A helical protein surface poses a mixed chemical problem: a binder must cover nonpolar side chains while finding partners for the polar and charged groups between them. Here the target is a tetratricopeptide repeat protein from Nonomuraea wenchangensis, whose site intersperses leucines, alanines and prolines with acidic and basic residues. The binder is a nanobody. Every structure and outcome below is a computed prediction, with no laboratory measurement behind it.

Target sequence: MRAYREALRRCPDDRAALSLLGLQLIETGRAAEAVSLLVKVAGGRSRDADLLLVLGTAQLATEPERGRRTLARFLAVAPAGHPAVPRIRDLLLHPVPRYRLNVGT

Starting nanobody: QVQLQESGGGLVQPGGSLRLSCAASGSVSDILAMGWYRQPPGKQREWVATISPTGATVYADSVKGRFAISRDNAKNTVYLQMNDLKPEDTAVYYCNAFLILGKSWGQGTQVTVSS

This is the structural model for those sequences.
Amino acid sequence: MRAYREALRRCPDDRAALSLLGLQLIETGRAAEAVSLLVKVAGGRSRDADLLLVLGTAQLATEPERGRRTLARFLAVAPAGHPAVPRIRDLLLHPVPRYRLNVGT
Amino acid sequence: QVQLQESGGGLVQPGGSLRLSCAASGSVSDILAMGWYRQPPGKQREWVATISPTGATVYADSVKGRFAISRDNAKNTVYLQMNDLKPEDTAVYYCNAFLILGKSWGQGTQVTVSS
Repeated sequence: MRAYREALRRCPDDRAALSLLGLQLIETGRAAEAVSLLVKVAGGRSRDADLLLVLGTAQLATEPERGRRTLARFLAVAPAGHPAVPRIRDLLLHPVPRYRLNVGT
Repeated sequence: QVQLQESGGGLVQPGGSLRLSCAASGSVSDILAMGWYRQPPGKQREWVATISPTGATVYADSVKGRFAISRDNAKNTVYLQMNDLKPEDTAVYYCNAFLILGKSWGQGTQVTVSS
């Protein structure tokens, strides 16, 4: 986590570093912090598939309906062959209660 | 479940090059990002580089400009091209994958840079 924060100090808009810090926060049970970090750059117009994927995953743990909408946006912009598409499509076809999607465990 | 298998380590002289590979298998749709870490002798594991599924990359300062991470989505394989190797790059290199639930790690491959 420290190395990702250092990368962001140099380039605050480094979207790869933002995504990776967001993933680390999710994995350690800090999904709300990941949402706060990512929502600033993955707003309603973002077409960055990787940012949308990480933001939507974090939102599933905190605001499930918003997370599903964000992941639907991910599917709309994901490039052909993106490896997460089958999994996300499956998640959106089946309702998943927030407590069952226990990210990081 | 995701399994990761590293390859490409070895002994090389300073200034030399190596290319590491990491092949992912199993539930590869769960992968959110892949990358490389390393553990130098007697030190803690440290982050090296990460690549997103769309090819976005980020590097640790110590390797920027010398190492290049890349991916082949059709093969679910990530590569680390290591150029201008230095003795301080000596470490066990681990592939990792961030998953929707948790992380997965490879077994590691030894890289030794010595005269």

Numbering runs sequentially along each chain and follows no antibody scheme. Edits always refer to the nanobody, and each variant is built from and compared with the working design, the best one so far. At the outset, CDR1 reaches the target's L23, L53 and R87, CDR2 spans its A16, L20, D50 and P83, and CDR3 meets its L23, Q24, E27 and R87.

## Variant 1: T50H

Next to the starting design, the T50H variant is predicted to bind the target better. In CDR2, threonine rests against the target's L20. Histidine keeps that contact and adds a hydrogen bond to the target's Y4, so the gain may come from a ring that offers both a flat packing face and polar nitrogens. T50H enters the working design.

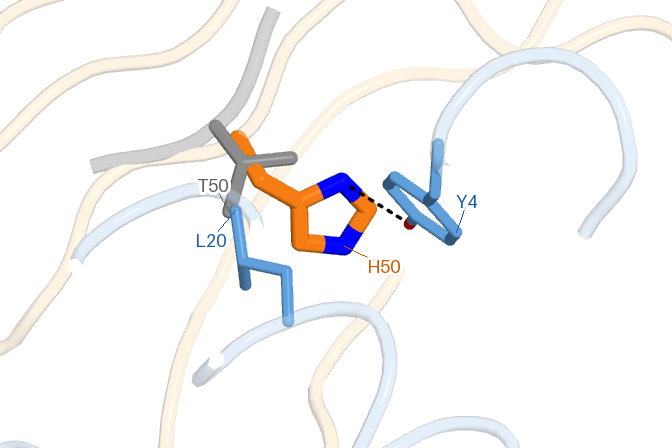
T50H beside the target's Y4 and L20, with the old side chain gray, the new one orange and target residues blue. These views use one predicted model apiece and draw its polar contacts as dashes; some don't hold up in repeat predictions, and the text doesn't count them.

## Variant 2: F98T

In the model, the F98T variant engages the target far less strongly than the working design. The CDR3 phenylalanine lies across the target's L23, Q24 and E27, whereas with threonine the binder cannot be placed reliably. A short, branched side chain probably covers too little of this helix. F98 stays.

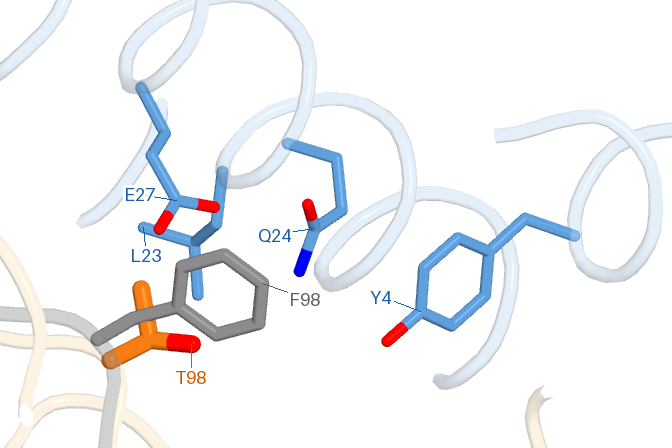
F98T with the target's Y4, L23, Q24 and E27.

## Variant 3: L32F and P53Q

One would expect the variant with L32F and P53Q to bind much more weakly than the working design. In CDR1, phenylalanine touches the same target leucines as L32, namely L23 and L53. In CDR2, P53 sits against the target's H82 and P83, and glutamine retains only P83. Extra bulk or the loss of proline's rigid ring could be responsible, and neither edit is kept.

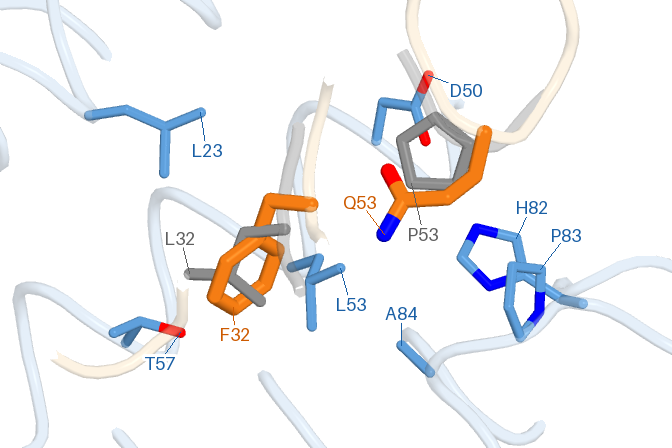
L32F and P53Q among the target's L23, L53, H82 and P83.

## Variant 4: S29D and I100N

For S29D with I100N, the forecast is weaker binding. In CDR1, S29 only grazes the target around P83 to R87, and aspartate brings a backbone hydrogen bond to R87 but no salt bridge. In CDR3, asparagine touches R87 as isoleucine does.

Nearby, the binder's K103 gains a hydrogen bond to the target's Q24 but loses its salt bridge to E27, and the binder's F98 also leaves E27. These losses may matter, but cannot be assigned to either edit. Both are dropped.

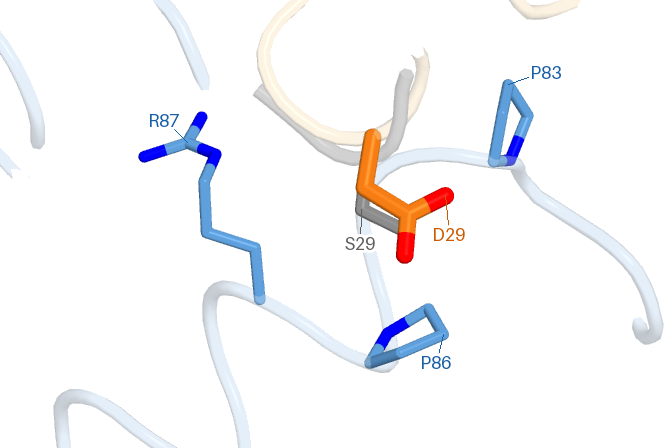
S29D near the target's P83, P86 and R87.

## Variant 5: I100Y

The binder bearing I100Y is predicted to engage the target about as tightly as the working design does. Tyrosine gives up isoleucine's contact with the target's R87 and settles against T57, L60 and L91, while the binder's F98 loses touch with E27. The new packing appears merely to offset what is surrendered, and I100 remains.

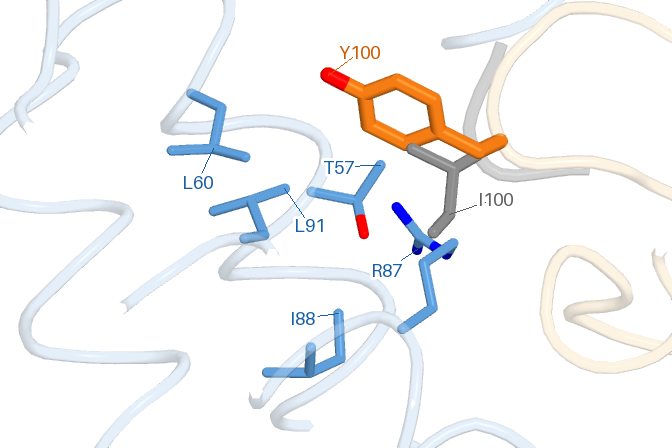
I100Y with the target's T57, L60, R87 and L91.

## Variant 6: S29W and V58R

Given S29W and V58R, predicted binding drops sharply. S29 is marginal to the interface, but V58 in CDR2 fits against the target's A16, A17 and L20. The variant has no dependable modelled arrangement. A long, charged arginine seems ill suited to that nonpolar patch, although the bulky tryptophan could also be at fault. Neither is retained.

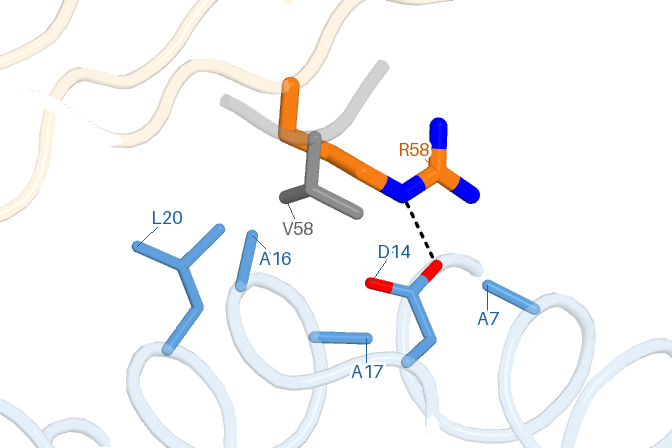
V58R beside the target's A16, A17 and L20.

## Variant 7: S29K and L32K

Next to the working design, the variant with S29K and L32K is predicted to bind far worse. Again the model finds no trustworthy placement. Lysine at 32 would bring a charge to where leucine meets the target's L23 and L53, and lysine at 29 would approach the like-charged R87. Either could be costly, and both are discarded.

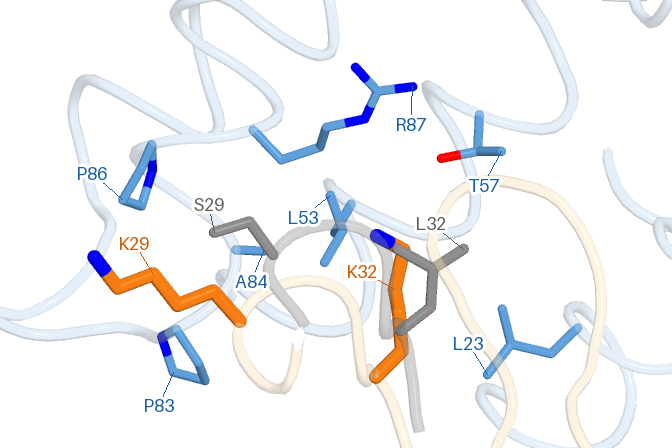
L32K and S29K with the target's L23, L53, P83 and R87.

## Variant 8: F98R

The F98R variant engages the target less strongly than the working design in the model. Arginine keeps phenylalanine's contacts with the target's L23 and E27, hydrogen bonds to Q24 and forms a salt bridge with E27. The binder's A56 also reaches the target's A16. These additions evidently fail to replace the ring, perhaps because exposed polar pairs must compete with water. F98 stays.

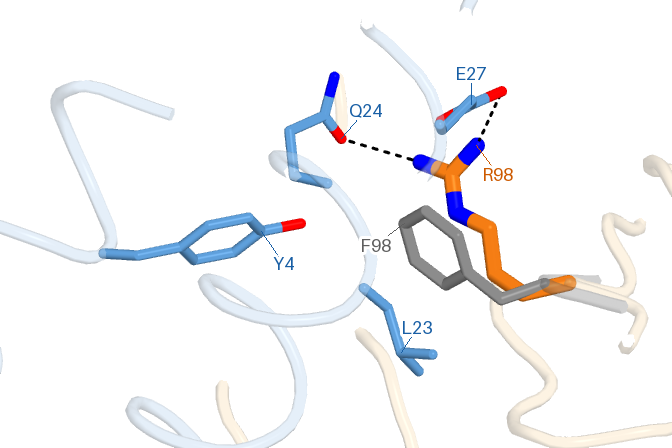
F98R facing the target's L23, Q24 and E27.

## Variant 9: F98W

One would expect the F98W variant to bind more weakly than the working design. Tryptophan keeps the target's L23 and Q24 and adds L20, but loses phenylalanine's contact with E27. Even the easing of a like-charge approach between the binder's D61 and the target's E6 does not compensate. Ring shape seems to matter as well as aromatic character, and the edit is set aside.

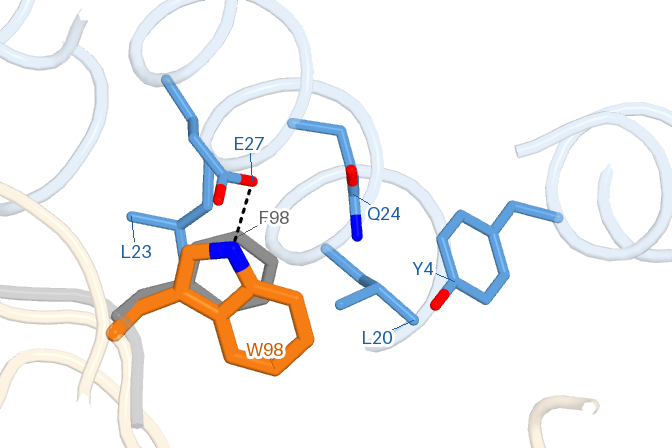
F98W with the target's L20, L23, Q24 and E27.

## Variant 10: F98N

For F98N, binding is likely to be worse. Asparagine still touches the target's L23 and hydrogen bonds to E27, but phenylalanine's contact with Q24 disappears, as does the salt bridge from the binder's K103 to E27. A small amide apparently cannot stand in for a broad ring, so F98 remains.

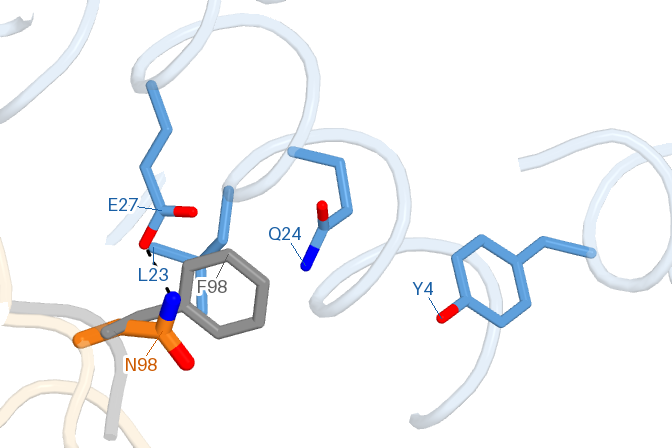
F98N near the target's L23, Q24 and E27.

## Variant 11: T54Y and K103F

The binder bearing T54Y and K103F is predicted to engage the target far less tightly than the working design does. In CDR2, T54 hydrogen bonds to the target's D50 and touches P79, while K103 in CDR3 pairs with the target's E27. With aromatic rings at both positions, the model gives no credible complex. Removing partners from both acidic residues is a plausible cause, though the edits' shares are unknown. Neither is kept.

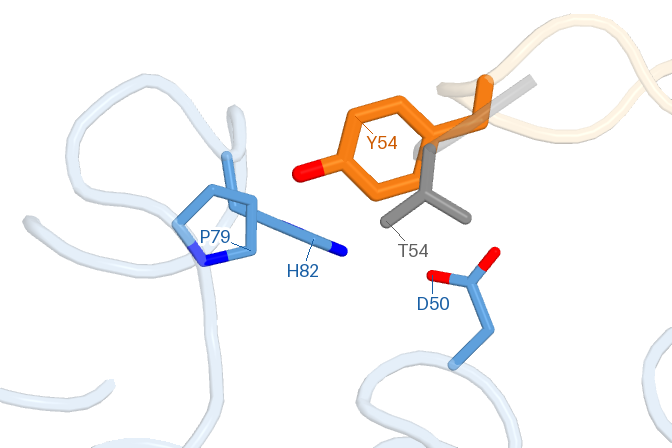
T54Y beside the target's D50, P79 and H82.

## Variant 12: H50Q

Given H50Q, computed binding drops. Glutamine maintains the contact with the target's L20 but lacks histidine's hydrogen bond to Y4. Threonine lacks it too, which suggests that histidine's rigid ring presents a polar atom better than either alternative does. H50 stays.

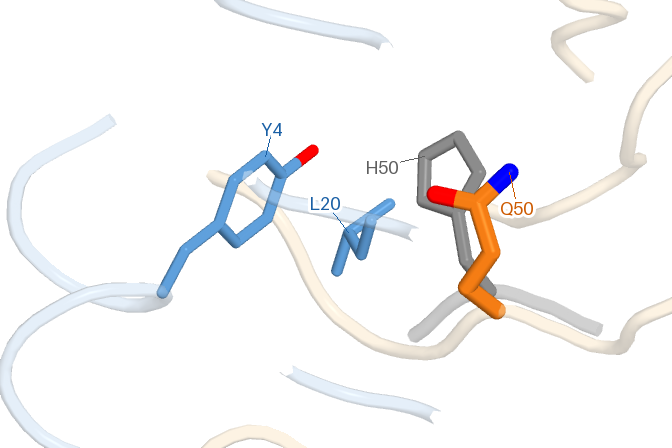
H50Q with the target's Y4 and L20.

## Variant 13: F98Y and L101F

Next to the working design, the variant with F98Y and L101F is predicted to bind better. Tyrosine preserves phenylalanine's contacts with the target's L23, Q24 and E27, extends to L20 and hydrogen bonds to Q24. Also in CDR3, the binder's L101 merely brushes the target's identically numbered leucine, whereas F101 lies against the target's L91.

Keeping a six-membered ring at 98 while adding a hydroxyl may help, and so may the new nonpolar contact at 101. The credit cannot be divided, and both edits join the working design.

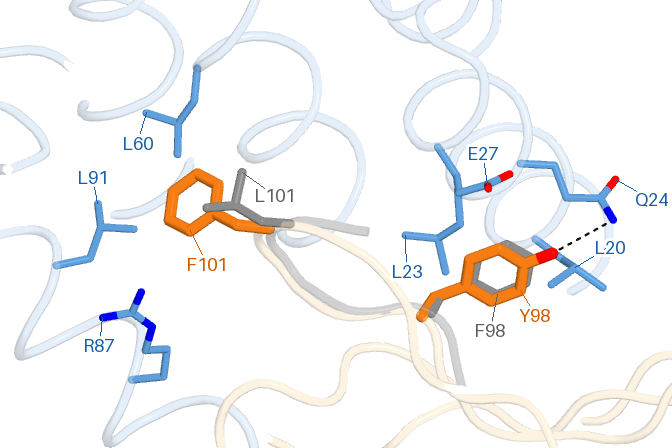
F98Y and L101F with the target's L20, L23, Q24, E27 and L91.

## Variant 14: S52F

In the model, the S52F variant engages the target more strongly than the working design. The CDR2 serine contacts only the target's D50, to which it hydrogen bonds. Phenylalanine gives up that bond but nestles among A16, S19, L20, L23 and D50. Covering this largely nonpolar surface seems worth more than the lost bond, especially as the binder's T54 still partners D50. S52F is carried forward.

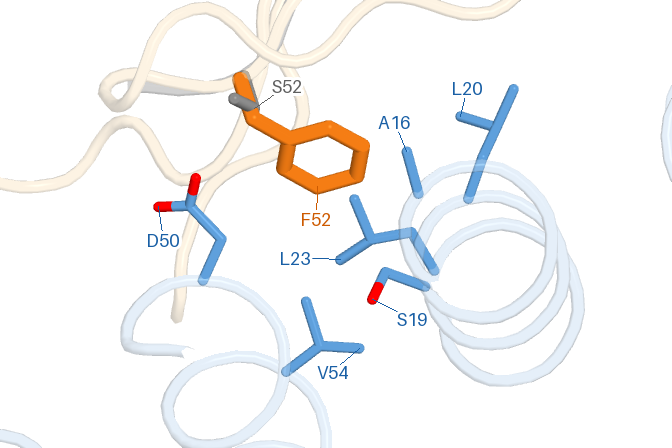
S52F among the target's A16, S19, L20, L23 and D50.

## Variant 15: Y59V

One would expect the Y59V variant to bind about as tightly as the working design. Neither tyrosine nor valine at this CDR2 position makes a lasting contact with the target, which probably explains the indifference. Y59 is left in place.

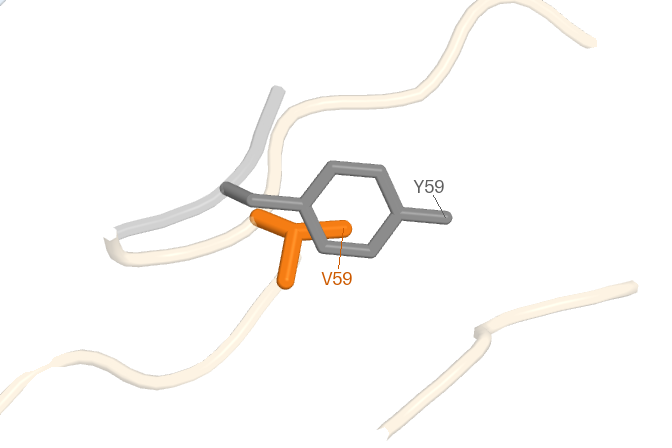
Y59V, with no target residue close enough to be drawn.

## Variant 16: S29L and P53A

For S29L with P53A, the prediction is weaker binding. S29 now rests against the target's P86, whereas leucine only skims that region. Alanine keeps proline's contacts with the target's H82 and P83, but the binder's T54 loses its backbone hydrogen bond to the target's D50. Proline may hold the loop in shape for that bond, although the change at 29 could contribute too. Both edits are dropped.

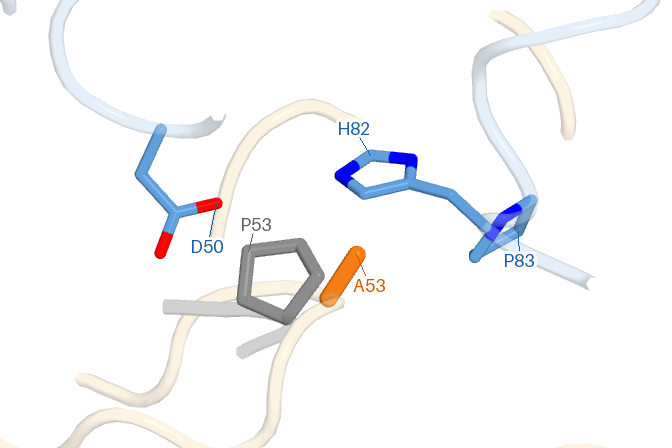
P53A near the target's D50, H82 and P83.

## Variant 17: F52W

The binder bearing F52W is predicted to engage the target far less tightly than the working design does. Tryptophan retains all of phenylalanine's partners, reaches the target's V54 and hydrogen bonds to the backbone of A16. The binder's L32, meanwhile, loses the target's T57. The contacts do not explain so large a fall, though the bigger ring may crowd the site. F52 stays.

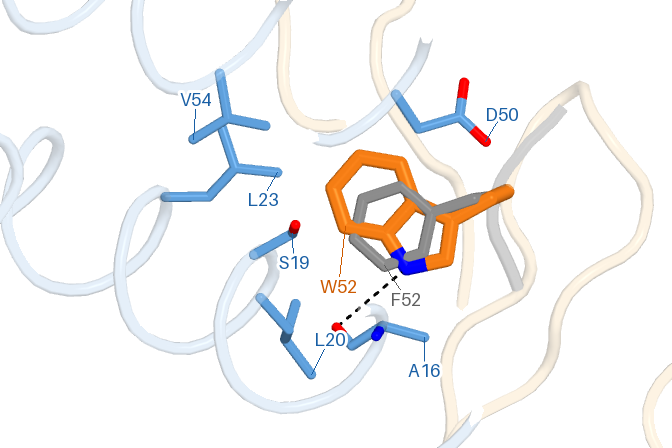
F52W among the target's A16, S19, L20, L23, D50 and V54.

## Variant 18: S29D and F52S

Given S29D and F52S, predicted binding drops steeply. Aspartate at 29 trades serine's contact with the target's P86 for a glancing approach. Serine at 52 recovers its hydrogen bond to the target's D50 but uncovers A16, S19, L20 and L23. Variant 14 isolates phenylalanine's advantage over serine, so the reversal probably accounts for part of the fall, and S29D may add to it. Neither is kept.

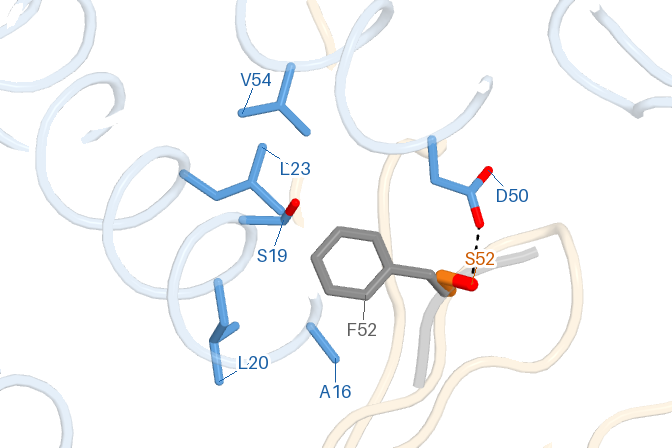
F52S with the target's A16, S19, L20, L23 and D50.

## What the target asks of a binder

The best design overall is variant 14, carrying T50H, S52F, F98Y and L101F. It is predicted to bind far better than the starting nanobody, and its interface is modelled with confidence.

Final nanobody: QVQLQESGGGLVQPGGSLRLSCAASGSVSDILAMGWYRQPPGKQREWVAHIFPTGATVYADSVKGRFAISRDNAKNTVYLQMNDLKPEDTAVYYCNAYLIFGKSWGQGTQVTVSS

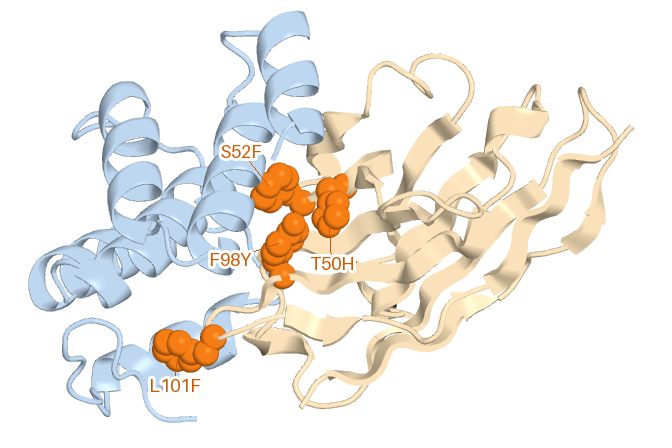
The whole final complex, with the target pale blue, the binder pale orange and side chains that differ from the start as orange spheres.

The predictions favor closely fitted cover for the target's L20 and L23. That means phenylalanine at binder position 52 and phenylalanine or tyrosine at 98, supported by the nonpolar L32 and V58. Histidine is the preferred residue of those tried at 50, although the final model shows only its contact with L20, and its bonds with Y4 and those of Y98 with Q24 are not evident. Tyrosine at 98 is favored in combination with F101, which covers the target's R87 and L91.

Around this core, the favored design keeps a partner for each of three charged target residues: the binder's D30 for R87, T54 for D50 and K103 for E27. It also keeps the binder's P53 against the target's H82 and P83. Positions 59 and 100 each tolerate the one substitution tried alone there.

The predictions argue against tryptophan at 52 or 98, and against trading the ring at 98 for a small or charged side chain. Charges at 32 or 58 and replacements of S29, P53, T54 or K103 also warrant caution, though that evidence comes only from paired edits. On this surface, a side chain of the fitting size and shape tends to do better in the model than one that simply adds contacts.